User: What surface does this nanobody cover on its target, an HTH cro/C1-type domain-containing protein from Actinomycetes?

Target: MAALLREALGGSLRRVRTDQGRTLREVSTDARVSLGYLSEIERGQKEASSELLSAICHALDVEVADLLLDVSTAMRRRTTIAEDTKVVIPPPADSAAAGRPRGTSALSAA

Starting nanobody: QVQLQESGGGLVQAGGSLRLSCTTSGRTSIIKLVSWFRQAPGEEREFVGAISLRSGRTYYADSVKGRFTISRDNAKNTFYLQMNSLKTEDTAVYYCAAGLNLLGLRNTEGQDYWGQGTQVTVSS

The two are predicted to dock like this:
């Protein structure tokens, strides 16, 4: 839930900025936020406080309410896609063939 | 309710200039964006340019940047598209549009009200 919101919010901000033909540097300067921080917000890697979100929206010449409506729409679309792409885990064909793990980084193979 | 009326279209020679007008009426206080789109025969409407009513910032398609200029009058109910150095590929029906926000300003779906359009024909 929280990652989906951060990603949808960041995506909406990036879409508004790029539609306006404005760079991260230009918007970050107007919003008084570092370029790197704005980039992380757009990629869903950082949360923006309500004050920071307001400043970014002001720099983008959009109302926070209108941005949040776009975010809501994007979250509904993402939720529908996730439901449609739900992974079906087949039954294991042979559990006896599984060797012993060699290390702790089995996640990198999944 | 918002109404938009374009005017100023016509025939002009390549290299010439033409100024289009868009007059807004009705509940104009809700408008945040005024934009221009154009449509050549057999093509979809394409973004030409826009002006934010809050900031006054203007936006242009790359194909018209440096040649077209958007402005508004002091009464703020009329918007202009000054078209200079016109080319035959600028021939199209030009539409004025109004949006309630700046989301999707380059897309037809981001516009809430449309005018009827005015024909611009650029002859060689």
């Amino acid at each position: 839930m929280a990652a989906l919101l951060r990603e949808a919010l960041g995506g909406s901000l990036r879409r508004v900025r790029t539609d306006q033909g404005r760079t991260l540097r230009e918007v970050s300067t107007d919003a008084r936020v570092s370029l790197g921080y704005l980039s992380e917000i757009e990629r869903g890697q950082k949360e923006a406080s309500s004050e920071l979100l307001s400043a970014i929206c002001h720099a983008l010449d959009v109302e926070v309410a209108d941005l949040l409506l776009d975010v809501s729409t994007a979250m509904r679309r993402r939720t529908t896609i996730a439901e449609d792409t739900k992974v079906v885990i087949p039954p294991p064909a042979d559990s006896a063939a599984a060797g012993r793990p060699r290390g702790t980084s089995a996640l990198s193979a999944a | 309710q918002v109404q938009l009326q374009e005017s100023g279209g016509g025939l002009v020679q390549a290299g010439g200039s033409l100024r289009l007008s868009c007059t807004t009426s009705g509940r104009t206080s809700i408008i945040k964006l005024v934009s221009w789109f154009r449509q050549a025969p057999g093509e979809e409407r394409e973004f030409v340019g826009a002006i934010s009513l809050r900031s006054g910032r203007t936006y242009y398609a790359d194909s018209v940047k440096g040649r077209f200029t958007i402005s508004r009058d002091n009464a703020k109910n009329t918007f202009y598209l000054q078209m200079n150095s016109l080319k035959t590929e600028d021939t199209a029906v030009y539409y004025c549009a109004a949006g309630l926000n700046l989301l999707g300003l380059r897309n037809t779906e981001g516009q809430d009200y449309w005018g009827q359009g005015t024909q611009v024909t650029v002859s060689s």

Reply: It covers a largely acidic patch of helices and loops. The binder's CDR2 meets target Q20, R22, E26, D30 and D61, while its CDR3 lies against target V16, D19, Q20, D61 and D66. Numbering is sequential along each chain, without an antibody scheme. Every structure and outcome here is a computed view of the interface, not a lab measurement.

User: Give me a call on Q111Y with D112N: keep, cut, or indifferent?

Reply: Keep; predicted binding improves. This mutant becomes the parent sequence, the one that new mutations are built on and compared with. Neither CDR3 position holds a steady target contact before or after, so contacts don't explain the gain. Removing a negative charge may suit an acidic target, but the two mutations aren't separated.

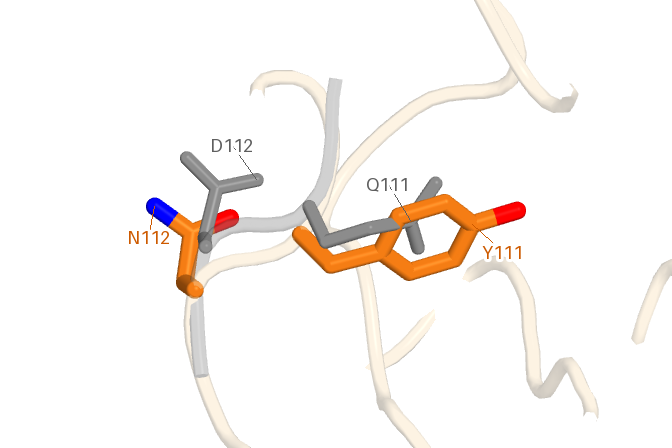
Q111Y and D112N, with no target residue near enough to draw; close-ups show old side chains in gray, new ones in orange and target residues in blue. Here and below, any dashes link polar atoms that lie close in one sampled model; the discussion ignores those that don't recur across predictions.

User: What are Y59I and L105K together likely to do to binding?

Reply: Likely diminish it greatly. In the parent sequence both residues rest against target Q20, and the backbone of binder L105 hydrogen-bonds to target D19. The isoleucine only grazes Q20, the lysine pairs with target D61 instead, and the binder shifts. The new salt bridge apparently cannot make up for what is lost.

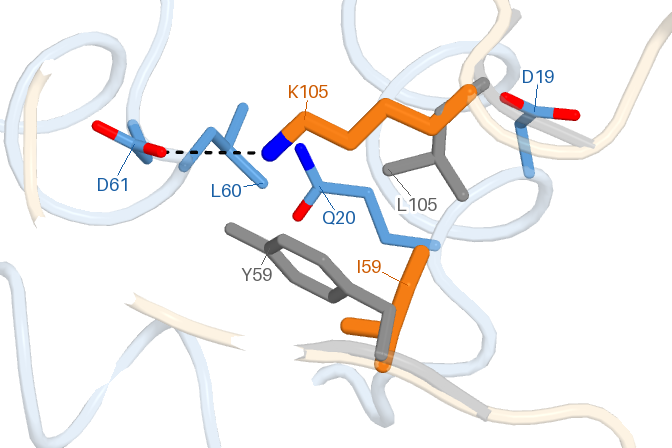
Y59I and L105K near target D19, Q20 and D61, with the old binder laid onto the new pose.

User: Is the L102G, L105I mutant worth pursuing for binding?

Reply: No, it is predicted to bind worse. Binder L102 leans on target D61, whereas glycine merely brushes target V62, and the pose moves. The isoleucine preserves the contacts with target D19 and Q20, so suspicion falls on the missing side chain at 102.

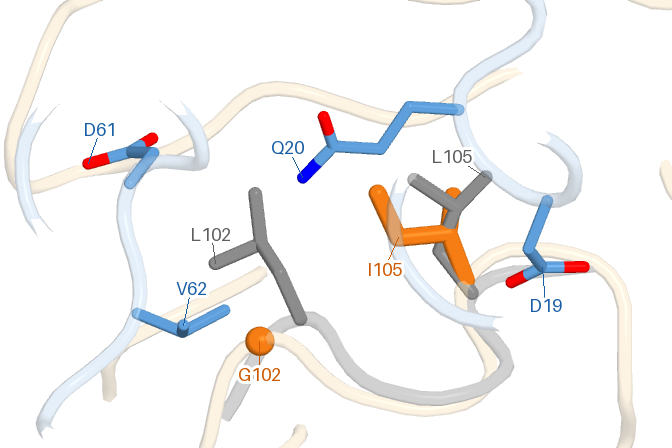
L102G and L105I near target D19, Q20, D61 and V62, with the binders superimposed.

User: Should R57Q with Y59L be considered a downgrade from the parent sequence?

Reply: Yes, a large predicted downgrade. Binder R57, in CDR2, lies against target R22 despite their like charges and forms salt bridges with target E26 and D30. Neutral glutamine loses both bridges. Leucine at 59 still meets target Q20, which points toward the lost charge without isolating it.

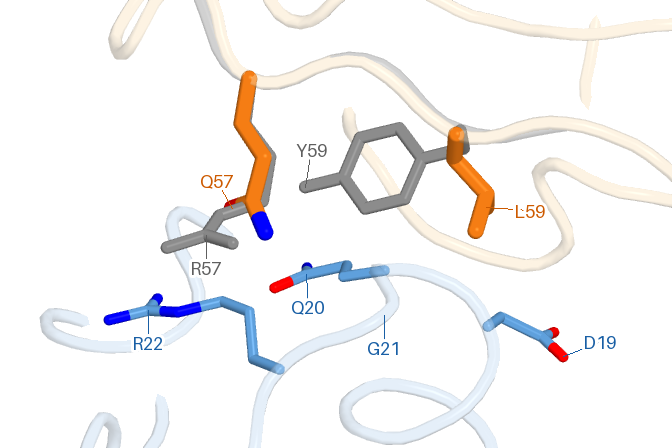
R57Q and Y59L near target D19, Q20, G21 and R22, with the binders superimposed.

User: Could L103W with G104N cost the binder some of its grip?

Reply: Yes, the modelled grip loosens. Binder L103 sits against target D66. Tryptophan spreads over target S12, V16, V62, D66, L67 and D70, hydrogen-bonding to the last, while position 104 still only skims target D19. The broader contact doesn't explain the loss, though the pose shifts, perhaps to fit the ring or a less flexible loop.

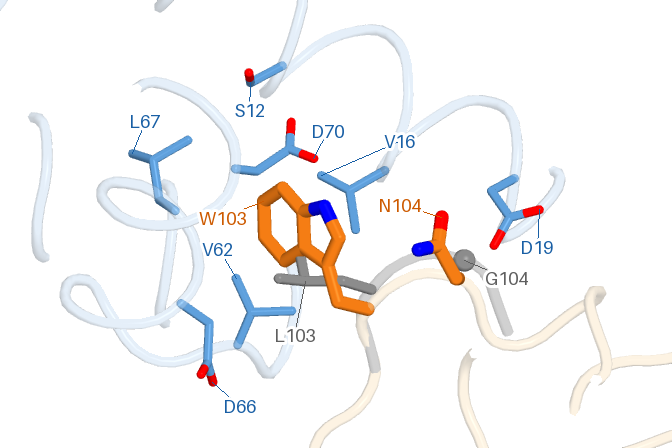
L103W and G104N among target S12, V16, D19, V62, D66, L67 and D70.

User: Any binding benefit from R57N?

Reply: None. It's a predicted liability. The short, neutral asparagine leaves target R22, E26 and D30 and just grazes target D61 in a shifted pose. This single mutation shows that the arginine matters, probably for both reach and charge.

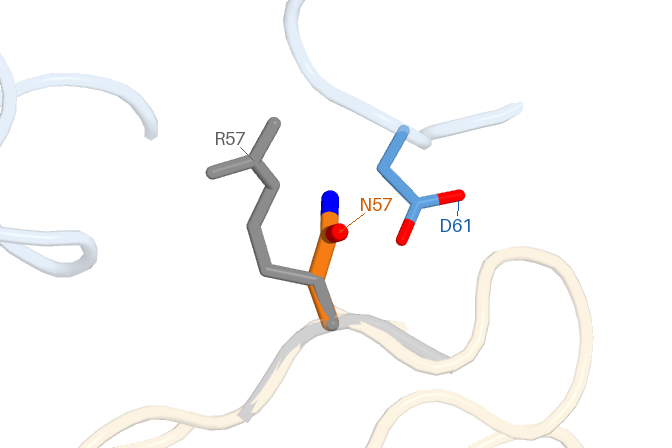
R57N near target D61, with the binders superimposed.

User: Your call on N101T: keep, cut, or indifferent?

Reply: Indifferent; predicted binding is about flat, so the parent sequence stays. In CDR3, N101 rests on target D66, while threonine only brushes target V62 and D66. Binder L103 gains contact with target V16 as L105 loses its backbone bond to target D19, changes that may offset each other.

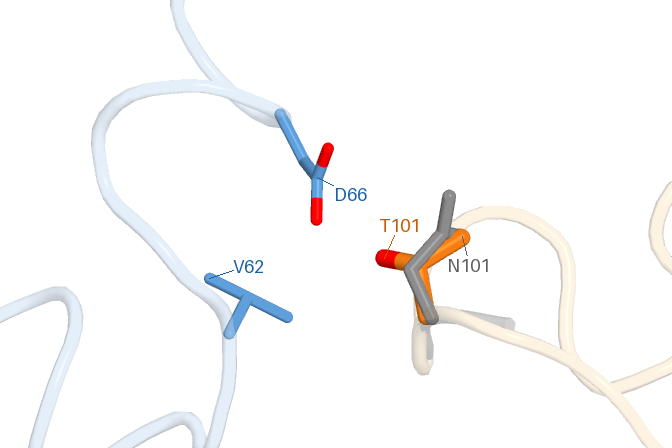
N101T beside target V62 and D66.

User: What's R57E with G104N likely to do?

Reply: Likely diminish binding sharply. Glutamate holds no steady contact where arginine bridges to target E26 and D30, and those acids plausibly repel it. Binder position 104 stays at the fringe of target D19, so charge reversal is the likelier cause.

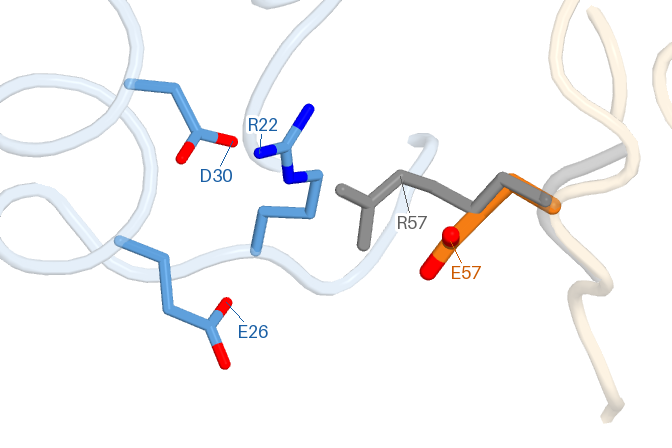
R57E with target R22, E26 and D30.

User: Is the Y59P, L105Q mutant worth pursuing?

Reply: No, it is expected to bind far worse. Proline gives up the tyrosine's contact with target Q20. Glutamine loses the backbone bond to target D19 and hardly reaches target Q20 or D61. The binder moves, and its R57 lets go of target D30. Packing around Q20 may help hold both loops in place.

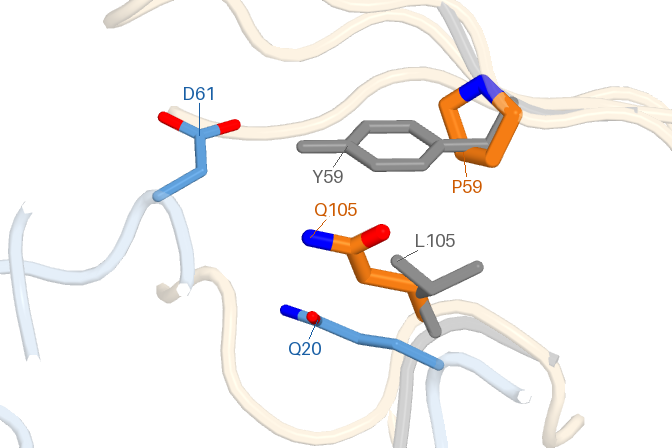
Y59P and L105Q near target Q20 and D61, with the binders superimposed.

User: Should L105I alone be considered a downgrade?

Reply: No, a predicted upgrade, and it joins the parent sequence. Isoleucine retains the backbone bond to target D19 and the contact with target Q20, and now also presses against D19. Binder L103 gains contact with target V62. Branching nearer the backbone seems to fit better here, which further implicates L102G in the earlier pairing.

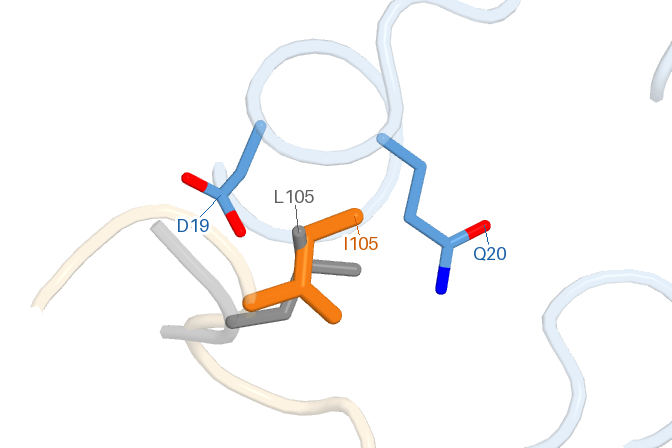
L105I beside target D19 and Q20.

User: Could G110A cost the binder some grip?

Reply: No, the computed grip stays much as before, and the parent sequence keeps glycine. Neither residue steadily touches the target from this CDR3 position, so an extra methyl group probably matters little.

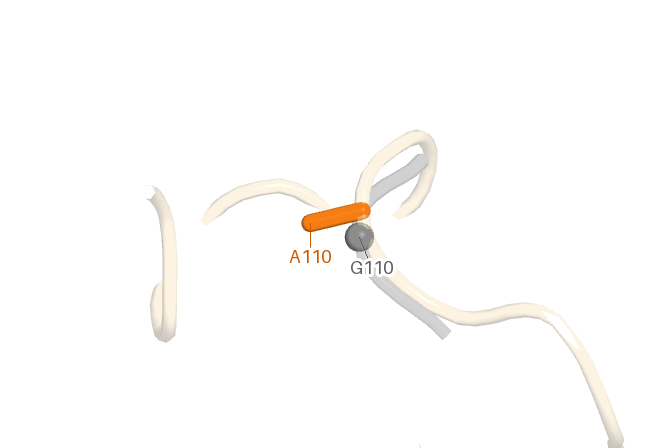
G110A, with no target residue near enough to draw.

User: Any binding benefit from Y59S with L103W?

Reply: None. It's a severe predicted liability. Serine still meets target Q20 and adds a hydrogen bond to its backbone, while tryptophan extends beyond target V62, D66 and L67 to S12, V16 and D70. However, binder R54, R57 and I105 lose their bonds to target H58, E26 and D19, respectively. The local gains seem to cost polar anchors elsewhere.

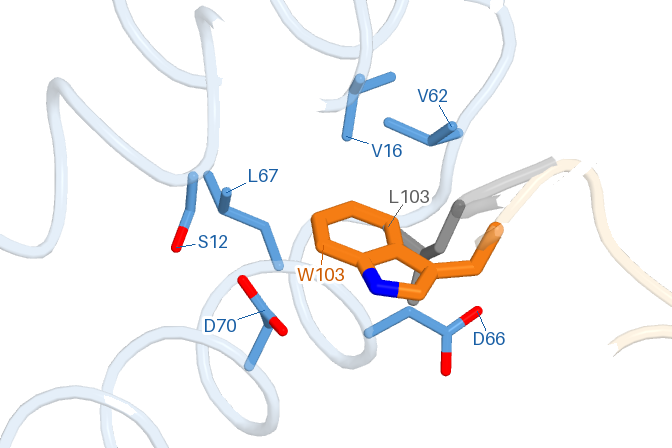
L103W among target S12, V16, V62, D66, L67 and D70.

User: Give me a call on R106Y: keep, cut, or indifferent?

Reply: Cut; predicted binding worsens greatly. This CDR3 arginine lies against target D19 and hydrogen-bonds to its backbone. Tyrosine touches target D19 and Q20 but lacks that bond, and binder L103 and I105 lose some packing. The arginine probably steadies the loop while offering a charge that suits the acidic surface.

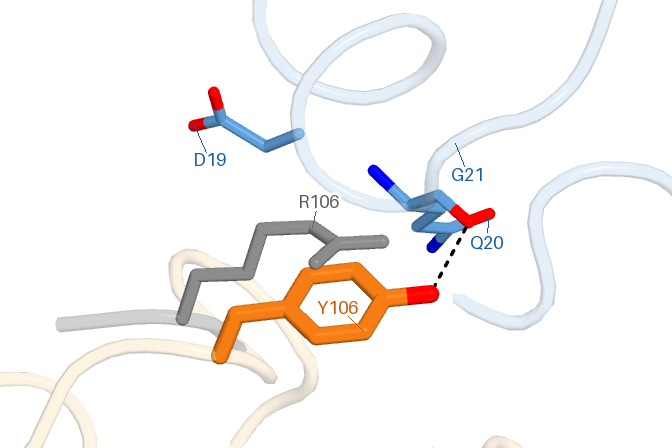
R106Y beside target D19, Q20 and G21.

User: What's I105M with R106Y likely to do?

Reply: Likely diminish binding by a wide margin. Methionine only skims target Q20, and although tyrosine rests on target D19, both positions lose their hydrogen bonds to it. Since R106Y alone is so damaging, the methionine's share is unclear.

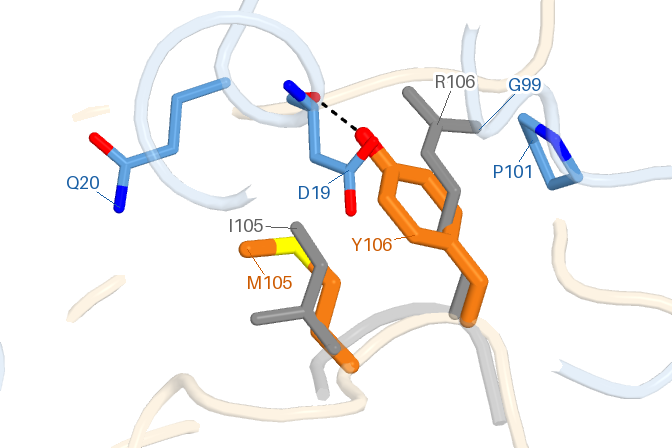
I105M and R106Y near target D19 and Q20, with the binders superimposed.

User: Is the R54K, L102T mutant worth pursuing?

Reply: No, it is modelled to bind worse. Binder R54, in CDR2, bonds to the backbone of target H58 and forms a salt bridge with target D61; lysine turns to target E63 instead. Threonine trades the leucine's packing for a hydrogen bond to D61's backbone. Charge alone may not replace arginine's forked tip, though either mutation could be responsible.

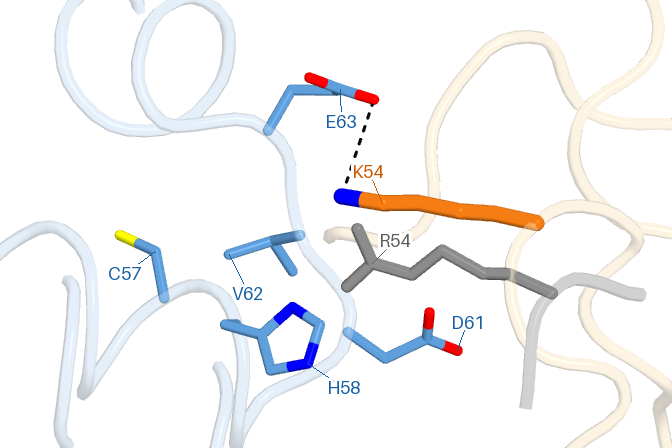
R54K near target H58, D61 and E63.

User: Should S52Y with R54N be considered a downgrade?

Reply: Yes, a steep predicted downgrade. In the parent sequence, S52 hydrogen-bonds to target D61 alongside the salt bridge from R54. The mutant cannot be placed reliably on the target, so its contacts are unknown. Crowding by tyrosine and loss of charge are only possibilities.

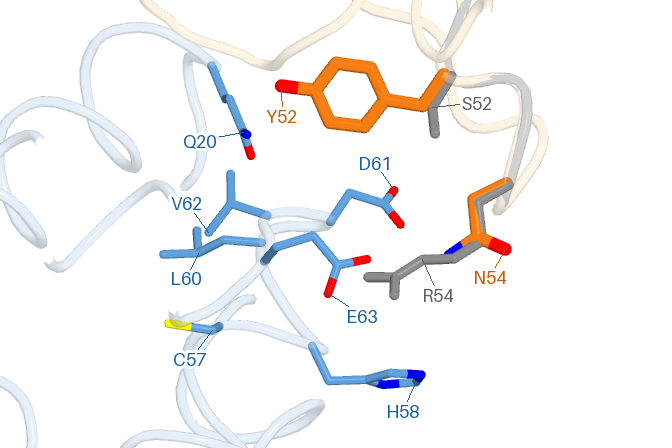
S52Y and R54N laid onto the earlier design's pose, near target H58, D61 and E63.

User: Could S55Y with R106Y cost some grip?

Reply: Yes, the predicted grip loosens greatly. Packing replaces the hydrogen bonds from binder S55 to target D61 and from R106 to target D19. The pose shifts, and binder R54 loses its bonds to target H58 and D61. That disruption hints at crowding in CDR2, but R106Y alone could account for the outcome.

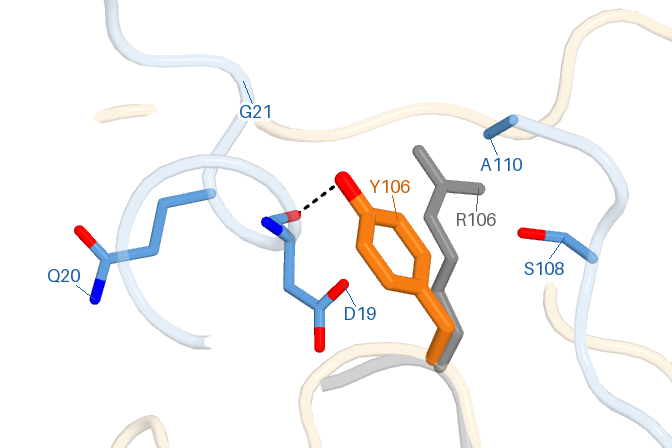
R106Y near target D19, Q20 and G21, with the binders superimposed.

User: Any binding benefit from R54G with I105V?

Reply: None. The pair is a predicted liability. Glycine gives up the bonds to target H58 and D61. Valine keeps the backbone bond to target D19 but no longer presses against it or target Q20, perhaps because it is a carbon short. Either loss could matter.

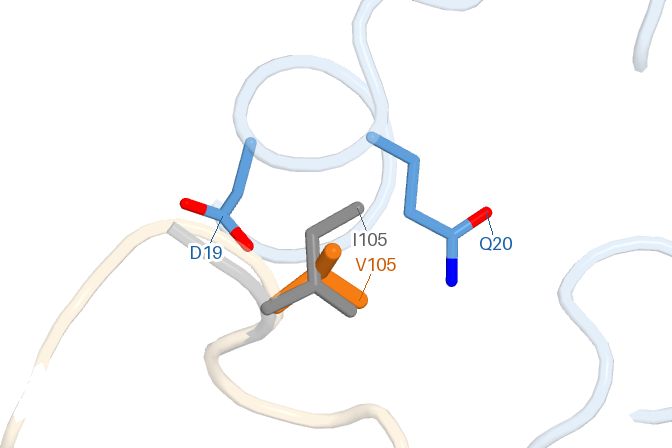
I105V beside target D19 and Q20.

User: Your call on K32R with G104S: keep, cut, or indifferent?

Reply: Keep; predicted binding improves, and both enter the parent sequence. Position 32, in CDR1, has no steady target contact either way, and position 104 still only grazes target D19. Binder R54 gains a further hydrogen bond to target H58, so the benefit may be indirect, and neither mutation can take sole credit.

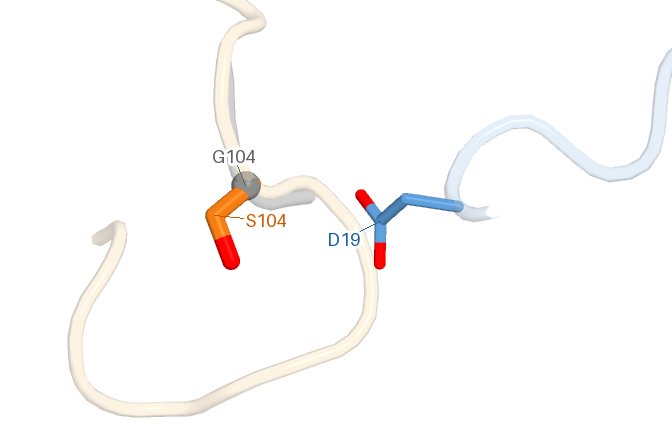
G104S beside target D19.

User: Which design comes out best overall?

Reply: That latest mutant, carrying K32R, G104S, L105I, Q111Y and D112N. It is predicted to bind far better than the starting nanobody, with a confidently modelled interface.

Final sequence: QVQLQESGGGLVQAGGSLRLSCTTSGRTSIIRLVSWFRQAPGEEREFVGAISLRSGRTYYADSVKGRFTISRDNAKNTFYLQMNSLKTEDTAVYYCAAGLNLLSIRNTEGYNYWGQGTQVTVSS

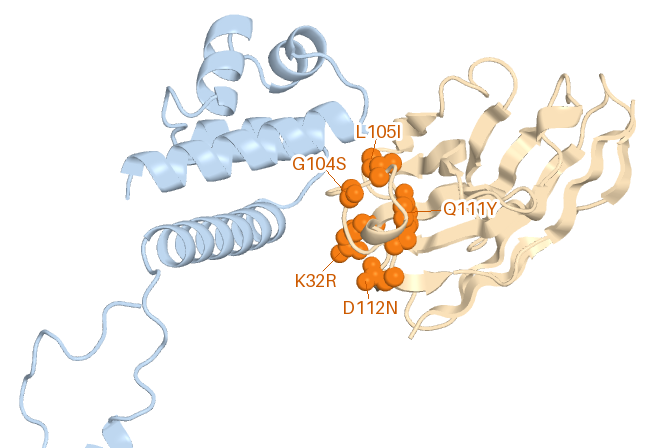
The final complex, with the target in pale blue, the binder in pale orange and side chains that differ from the start as orange spheres.

User: So what does this target want from a binder?

Reply: In CDR2, the predictions favor small hydrogen-bond donors at 52 and 55 and arginine at 54, all gathered around target D61. They also favor arginine at 57 reaching target E26, and tyrosine at 59 against target Q20.

In CDR3, they favor medium-sized aliphatic side chains: L102 against target D61, L103 against target V62, D66 and L67, and I105 against target Q20 with its backbone bonded to target D19. Binder R106 secures D19 too. The evidence is clearest at 57, 105 and 106, where single mutations isolate the effect, and positions with little or no target contact offer room for gains.

The predictions argue against neutralizing or reversing the interface arginines, trimming the aliphatic side chains or making them polar, and adding bulky aromatics at 52, 55, 103 or 106. They favor keeping the existing hydrogen bonds and salt bridges over simply covering more surface.